Engineer: Our nanobody covers a helical face of an Hpt domain-containing protein from Enterobacteriaceae, where nonpolar patches lie beside charged side chains.

The target sequence is: MSETSRAAFDEKRLAVLAQGNRSLMLTALRDAQRENRRDLEAARVAAREENYPSVKHHIHRLNGTAQLLGANELVNIAQRLEDRLPDAISTTELINVLDQIESSLNKLEQSIECFQS

The starting nanobody is: QVQLQESGGGLVQAGGSLKLSCTASGLDFSGYGLGWFRQIARKKREFVASISRIGGRTNYLDSVKGRFIISRDDAKNTLYLQMNSLKPEDTAVYYCAAIERLFISEYEDDYDYWGQGTQVTVSS

Co-folded model of the target and the binder:
């Protein structure tokens, strides 16, 4: 277990917020993943409808949740996308970035599973 | 049945203070982010302040920053808004709202439950 870069969230920040309560930390992480996946799905629906303001709204919410967790990779991807919406991105590129967000959520899920064990 | 109920509104002179409260039945505030919104006449509800579920993180509308203080007491299932240095432009119906998310939001469409509103009138 030599790779500290595998942590996809900021455990120390979360511990401060949860006052060291591990069960509360886990609940927050699970809630965040559920919220993020819901926002990603809603963003994909909005993208198919070419409703780019709606995509921006859902990405804004996902970005806020990611910032709370200190999920820096996810924050970076979401922030760059949010800055380009609604006007500065093609539909093809938008779909590609949404796929990158999903990949980052999957990495975050793996980190949560490791934290839980 | 979930019910959110605001209280503490009324008439106050400019420069004065009011403290709003919001209590809930059928809903445990400790599981929710909480917010205050206000509505002037027929306009869209305007975000005023929010406080997160965890960590007590707050956000404020720029024009009320430094004058309004949001707080929560989850043991009493109550949300507060202390409003100081009130101006006539603060006159509005104030709404309490709850969102089942970690992320606190300035967007009214994100909130799941709403109170009935309480009138705040600031006279010059």
């Amino acid at each position: 277990m030599s790779e500290t870069s595998r942590a996809a969230f900021d455990e120390k920040r979360l511990a401060v917020l949860a006052q060291g309560n591990r069960s509360l930390m886990l609940t927050a992480l699970r809630d965040a993943q559920r919220e993020n996946r819901r926002d990603l799905e809603a963003a994909r629906v909005a993208a198919r409808e070419e409703n780019y303001p709606s995509v921006k709204h859902h990405i804004h919410r996902l970005n806020g949740t990611a910032q709370l967790l200190g999920a820096n990779e996810l924050v970076n991807i979401a922030q760059r996308l949010e800055d380009r919406l609604p006007d500065a991105i093609s539909t093809t590129e938008l779909i590609n970035v949404l796929d990158q967000i999903e990949s980052s959520l999957n990495k975050l899920e793996q980190s949560i599973e490791c934290f839980q064990s | 049945q979930v019910q959110l109920q605001e209280s503490g509104g009324g008439l106050v002179q400019a420069g004065g203070s009011l403290k709003l409260s919001c209590t809930a039945s059928g809903l445990d505030f400790s599981g929710y982010g909480l917010g205050w919104f206000r509505q002037i006449a027929r306009k869209k509800r305007e975000f005023v302040a929010s406080i997160s579920r965890i960590g007590g993180r707050t956000n404020y509308l720029d024009s009320v920053k430094g004058r309004f203080i949001i707080s929560r007491d989850d043991a009493k299932n109550t949300l507060y808004l202390q409003m100081n240095s009130l101006k006539p432009e603060d006159t509005a119906v104030y709404y309490c709202a709850a969102i089942e998310r970690l992320f606190i939001s300035e967007y009214e469409d994100d909130y799941d439950y709403w109170g009935q509103g309480t009138q705040v009138t600031v006279s010059s």

Analyst: Every structure and binding effect here is computed, not measured. Numbering runs sequentially along each chain, without an antibody scheme.

Engineer: In the binder, CDR2's G55 grazes target L17, CDR3's I99 has no steady contact, and F103 rests on target H60, R61, G64 and T65. If we make G55L, I99L and F103W, do we lose affinity?

Analyst: No, we are predicted to gain it, and this mutant becomes the current lead. L55 packs against target L17, A18, L24 and L68, while L99 only brushes R61. W103 leaves H60 but adds a hydrogen bond to T65, and binder E100 gains a salt bridge to target R38. Filling a nonpolar patch and adding an indole donor may both help, but no single mutation can take the credit.

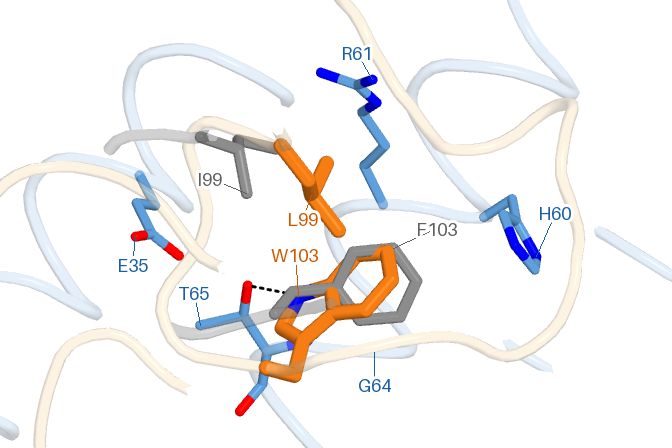
F103W and I99L near target E35, H60, R61, G64 and T65, with old side chains gray, new ones orange and target residues blue. Throughout, dashed lines are the polar contacts of just the one model drawn; the text goes by what most predictions agree on, which may be fewer bonds.

Engineer: Binder L55 now sits on that nonpolar patch. What consequence does L55T have for binding?

Analyst: Predicted binding becomes much weaker, and no reliable pose emerges. Threonine is shorter and partly polar, so it probably cannot cover the patch.

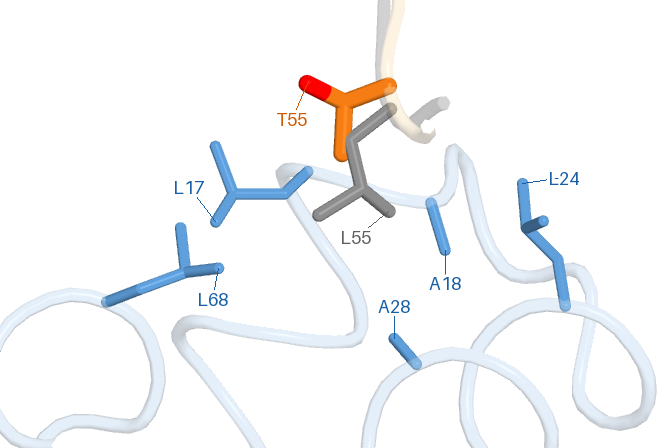
L55T laid onto the earlier pose, with target L17, A18, L24, A28 and L68.

Engineer: CDR2's R57 touches target L17 and lies near target R13, another positive charge. Can you tell me whether R57N improves or worsens binding?

Analyst: It improves predicted binding, so the current lead takes on N57. The asparagine still touches L17 and hydrogen-bonds to its backbone, while binder R53 gains a salt bridge to target E35. Trading charge repulsion for a hydrogen bond is the likely benefit.

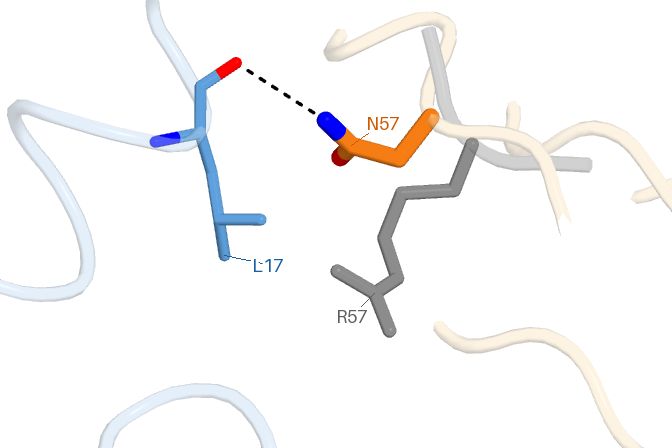
R57N beside target L17.

Engineer: Binder R53 pairs with target D31 and E35. In CDR3, R101 pairs with target D39 and lies against E35 and R61, while L102 contacts A28, A32 and L68. If we make R53M, R101Y and L102I, do we lose affinity?

Analyst: Yes, predicted affinity falls sharply, with no dependable pose. Removing both arginines from an acidic stretch is a plausible cause, though the three effects cannot be separated.

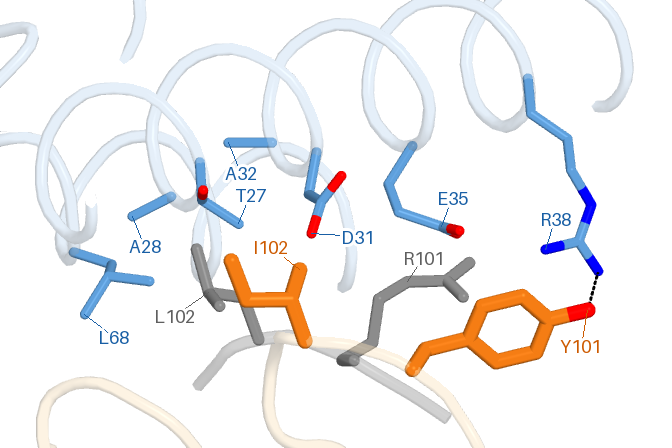
R101Y and L102I with target T27, A28, D31, A32, E35, R38 and L68.

Engineer: Besides pairing with D39, binder R101 sits near the like charges of target R38 and R61. What does R101I alone do to binding?

Analyst: Binding is predicted to become much weaker, without a convincing pose. Any relief from repulsion apparently fails to offset losing the salt bridge and the long, flexible side chain.

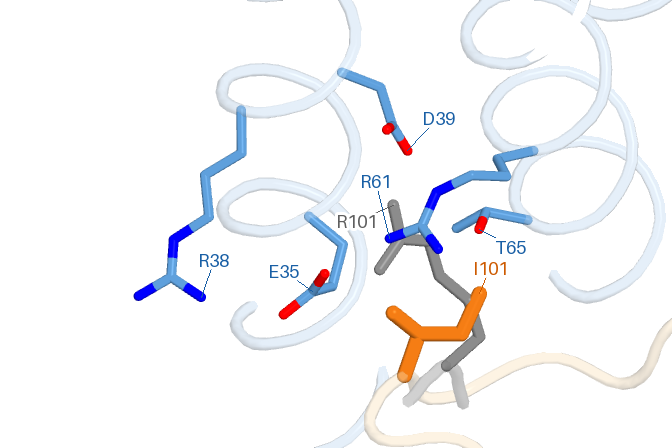
R101I with target E35, R38, D39, R61 and T65.

Engineer: Binder R53 and R101 hold those acidic partners, and W103 hydrogen-bonds to target T65 and the R61 backbone. Do R53S, R101I and W103F together improve or worsen binding?

Analyst: They greatly worsen it in the prediction, leaving the pose uncertain. Both arginine charges and the indole donor go, but R101I alone is already very damaging, so we learn little about the other two.

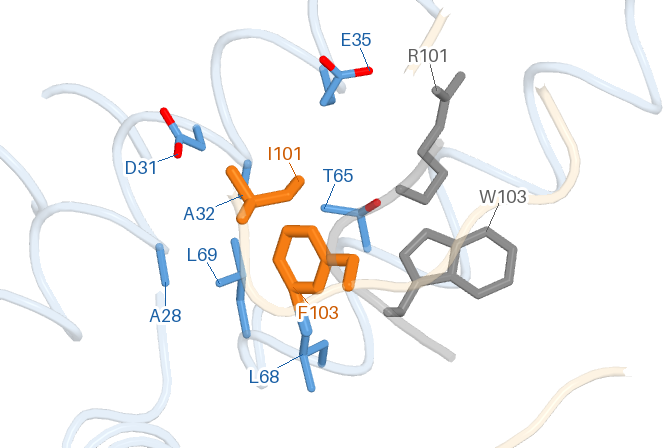
W103F and R101I with target A28, D31, A32, E35, T65, L68 and L69.

Engineer: In the current lead, binder L55 nestles among target L17, A18, L24 and A28. If we make L55H, do we lose affinity?

Analyst: Yes, computed affinity drops steeply. The pose shifts, and H55 keeps only L24. Binder I54 loses target L24 and T27, and R53 loses its salt bridge to E35. A flat, polar ring seems to fit poorly enough to unsettle its CDR2 neighbours.

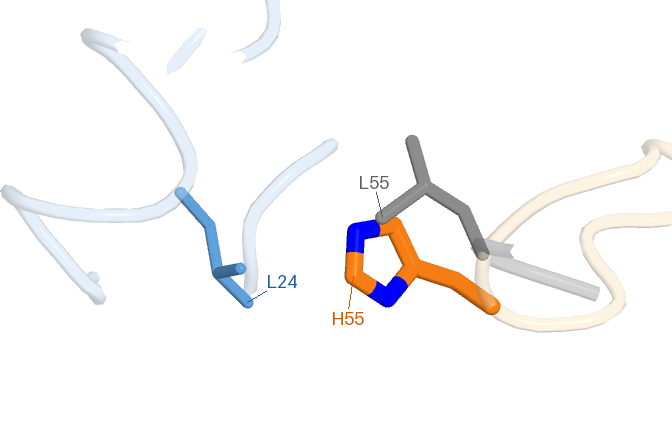
L55H beside target L24, with the old binder laid onto the new pose.

Engineer: With binder L55 on that patch, N57 bonded to the target L17 backbone and L99 skimming R61, what consequence do L55W, N57Y and L99I have?

Analyst: Modelled binding becomes far weaker, and no pose is trustworthy. Two bulky rings may crowd the surface around L17, and the asparagine's amide is gone, but the blame cannot be assigned to one mutation.

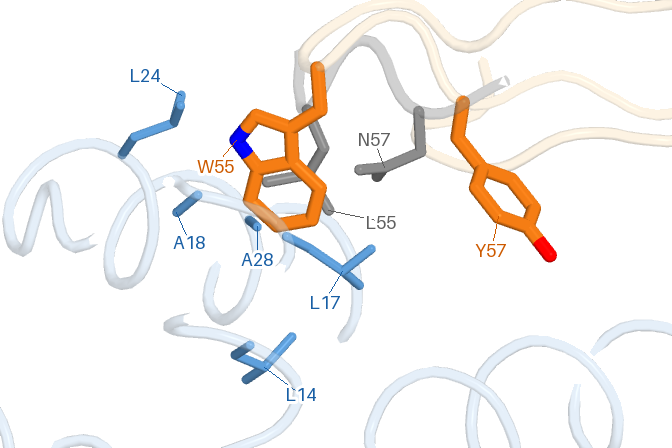
L55W and N57Y with target L14, L17, A18, L24 and A28.

Engineer: Binder W103 lies across target R61, G64 and T65, with two hydrogen bonds. Can you tell me whether W103R improves or worsens binding?

Analyst: It worsens predicted binding considerably. R103 touches G64 and L68 but makes neither hydrogen bond. Glycine leaves the helix surface open, which probably suits a broad ring better than a flexible, charged chain.

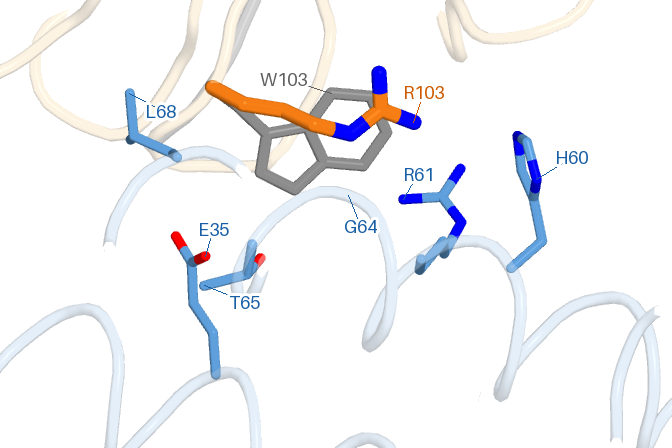
W103R with target E35, H60, R61, G64, T65 and L68.

Engineer: Binder L102 packs against target A28, A32 and L68, with a backbone hydrogen bond to E35. If we make L102V, do we lose affinity?

Analyst: Yes, predicted affinity falls. V102 keeps A32, L68 and the hydrogen bond, and packs against E35, but no longer reaches A28. Binder W103 also loses its bond to the target R61 backbone. Leucine's extra length seems to help seat this loop.

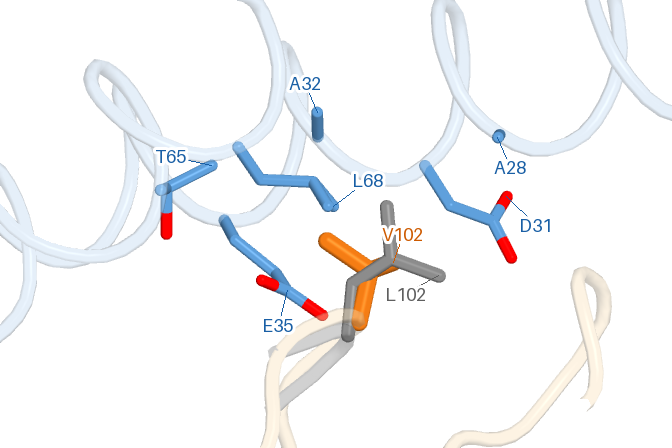
L102V with target A28, D31, A32, E35, T65 and L68.

Engineer: Back at binder W103, on target R61, G64 and T65, what consequence does W103Q have?

Analyst: Binding is expected to become much weaker. Q103 touches G64 and T65 but loses R61 and both hydrogen bonds, and some CDR2 contacts rearrange. Glutamine, like arginine, can donate hydrogen bonds, so the indole's shape and area probably matter too.

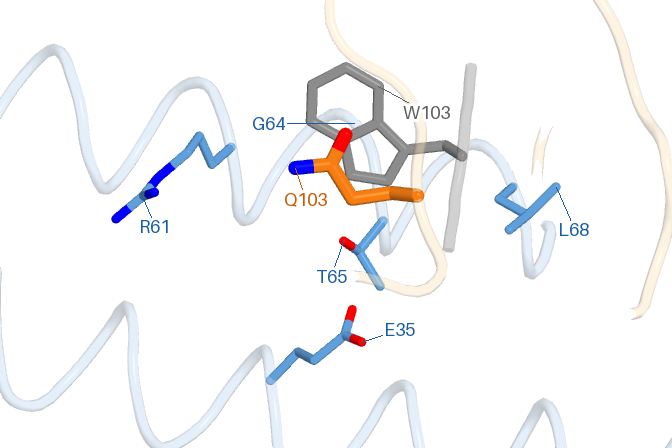
W103Q with target E35, R61, G64, T65 and L68.

Engineer: Binder L55 still covers target L17, A18, L24 and A28. Does L55K improve or worsen binding?

Analyst: It badly worsens predicted binding, with no credible pose. Lysine would bring a charge to a greasy patch. Taken with threonine and histidine, this suggests the site prefers a nonpolar side chain of leucine's size.

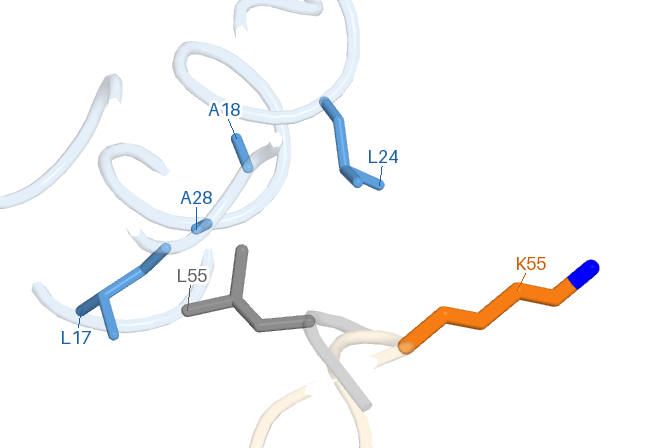
L55K laid onto the earlier pose, with target L17, A18, L24 and A28.

Engineer: Next door, binder I54 contacts target L24, T27 and D31. If we make I54L, do we lose affinity?

Analyst: No, the prediction is a gain, and L54 joins the current lead. It keeps L24 and T27 and trades D31 for A28, while binder R53 now packs against D31. Branching farther from the backbone may steer the side chain toward a more suitable, nonpolar partner.

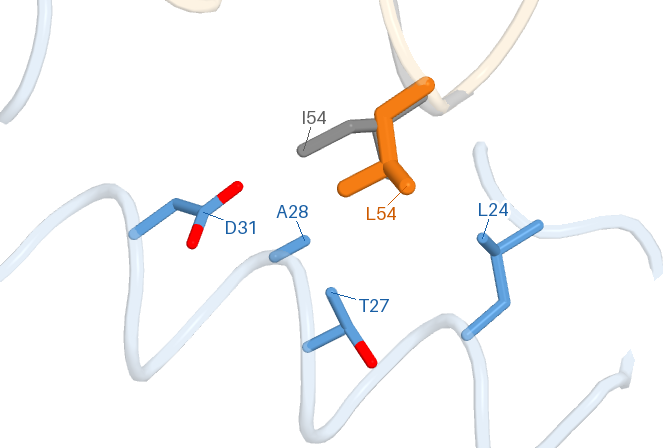
I54L with target L24, T27, A28 and D31.

Engineer: In this lead, binder R101 still pairs with target D39 and lies against E35 and R61. What consequence does R101I have now?

Analyst: Predicted binding again becomes much weaker, with no settled pose. The change in CDR2 does not appear to make this arginine dispensable.

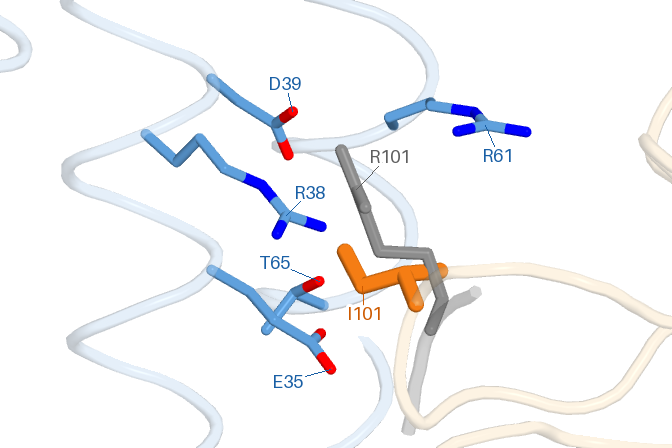
R101I laid onto the earlier pose, with target E35, R38, D39, R61 and T65.

Engineer: Given those same contacts, can you tell me whether R101L improves or worsens binding?

Analyst: It worsens predicted binding, though less than isoleucine does. L101 still packs against target E35 and R61, but the D39 salt bridge goes, as does binder D110's backbone hydrogen bond to R61. Leucine may mimic arginine's hydrocarbon stem better than isoleucine, while neither supplies its charge.

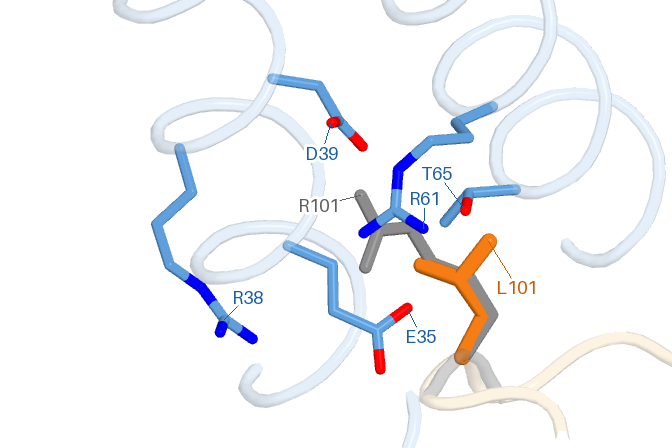
R101L with target E35, R38, D39, R61 and T65.

Engineer: Binder L102 rests on target A28 and L68, its backbone bonded to E35. If we make L102D, do we lose affinity?

Analyst: Yes, predicted affinity falls heavily, and the pose is unresolved. Aspartate would probably sacrifice nonpolar packing and put a negative charge near target D31 and E35.

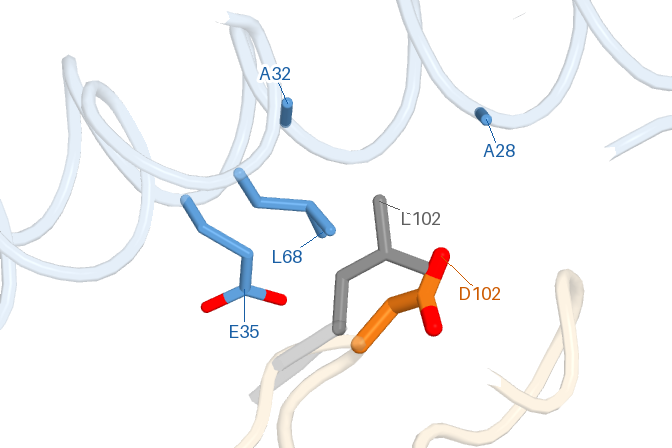
L102D with target A28, A32, E35 and L68.

Engineer: Which design comes out best overall?

Analyst: The one carrying I54L, G55L, R57N, I99L and F103W. It is predicted to bind far better than the start, with a confidently modelled interface.

Its sequence is: QVQLQESGGGLVQAGGSLKLSCTASGLDFSGYGLGWFRQIARKKREFVASISRLLGNTNYLDSVKGRFIISRDDAKNTLYLQMNSLKPEDTAVYYCAALERLWISEYEDDYDYWGQGTQVTVSS

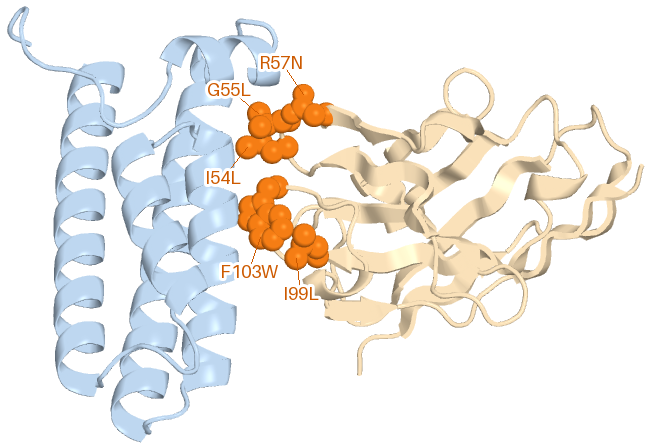
The final complex, with the target pale blue, the binder pale orange and side chains that differ from the start as orange spheres.

Engineer: So what does this target want from a binder?

Analyst: In CDR2, the predictions favor leucines at 54 and 55 over the patch around target L24 and A28, and a neutral asparagine at 57 bonding to the L17 backbone. In CDR3, they favor leucine at 102 reaching target A28 and L68, and tryptophan at 103 across R61, G64 and T65.

Charge pairs complete the modelled interface. Binder R101 meets target D39 and outperforms both aliphatic replacements. Binder R53 meets D31 and E35, E100 meets R38, and D112 meets R61, though none of those three is tested alone. The predictions argue against polar or charged side chains at 55, shortening or charging 102, swapping the ring at 103 for a flexible polar chain, and giving up the arginine at 101.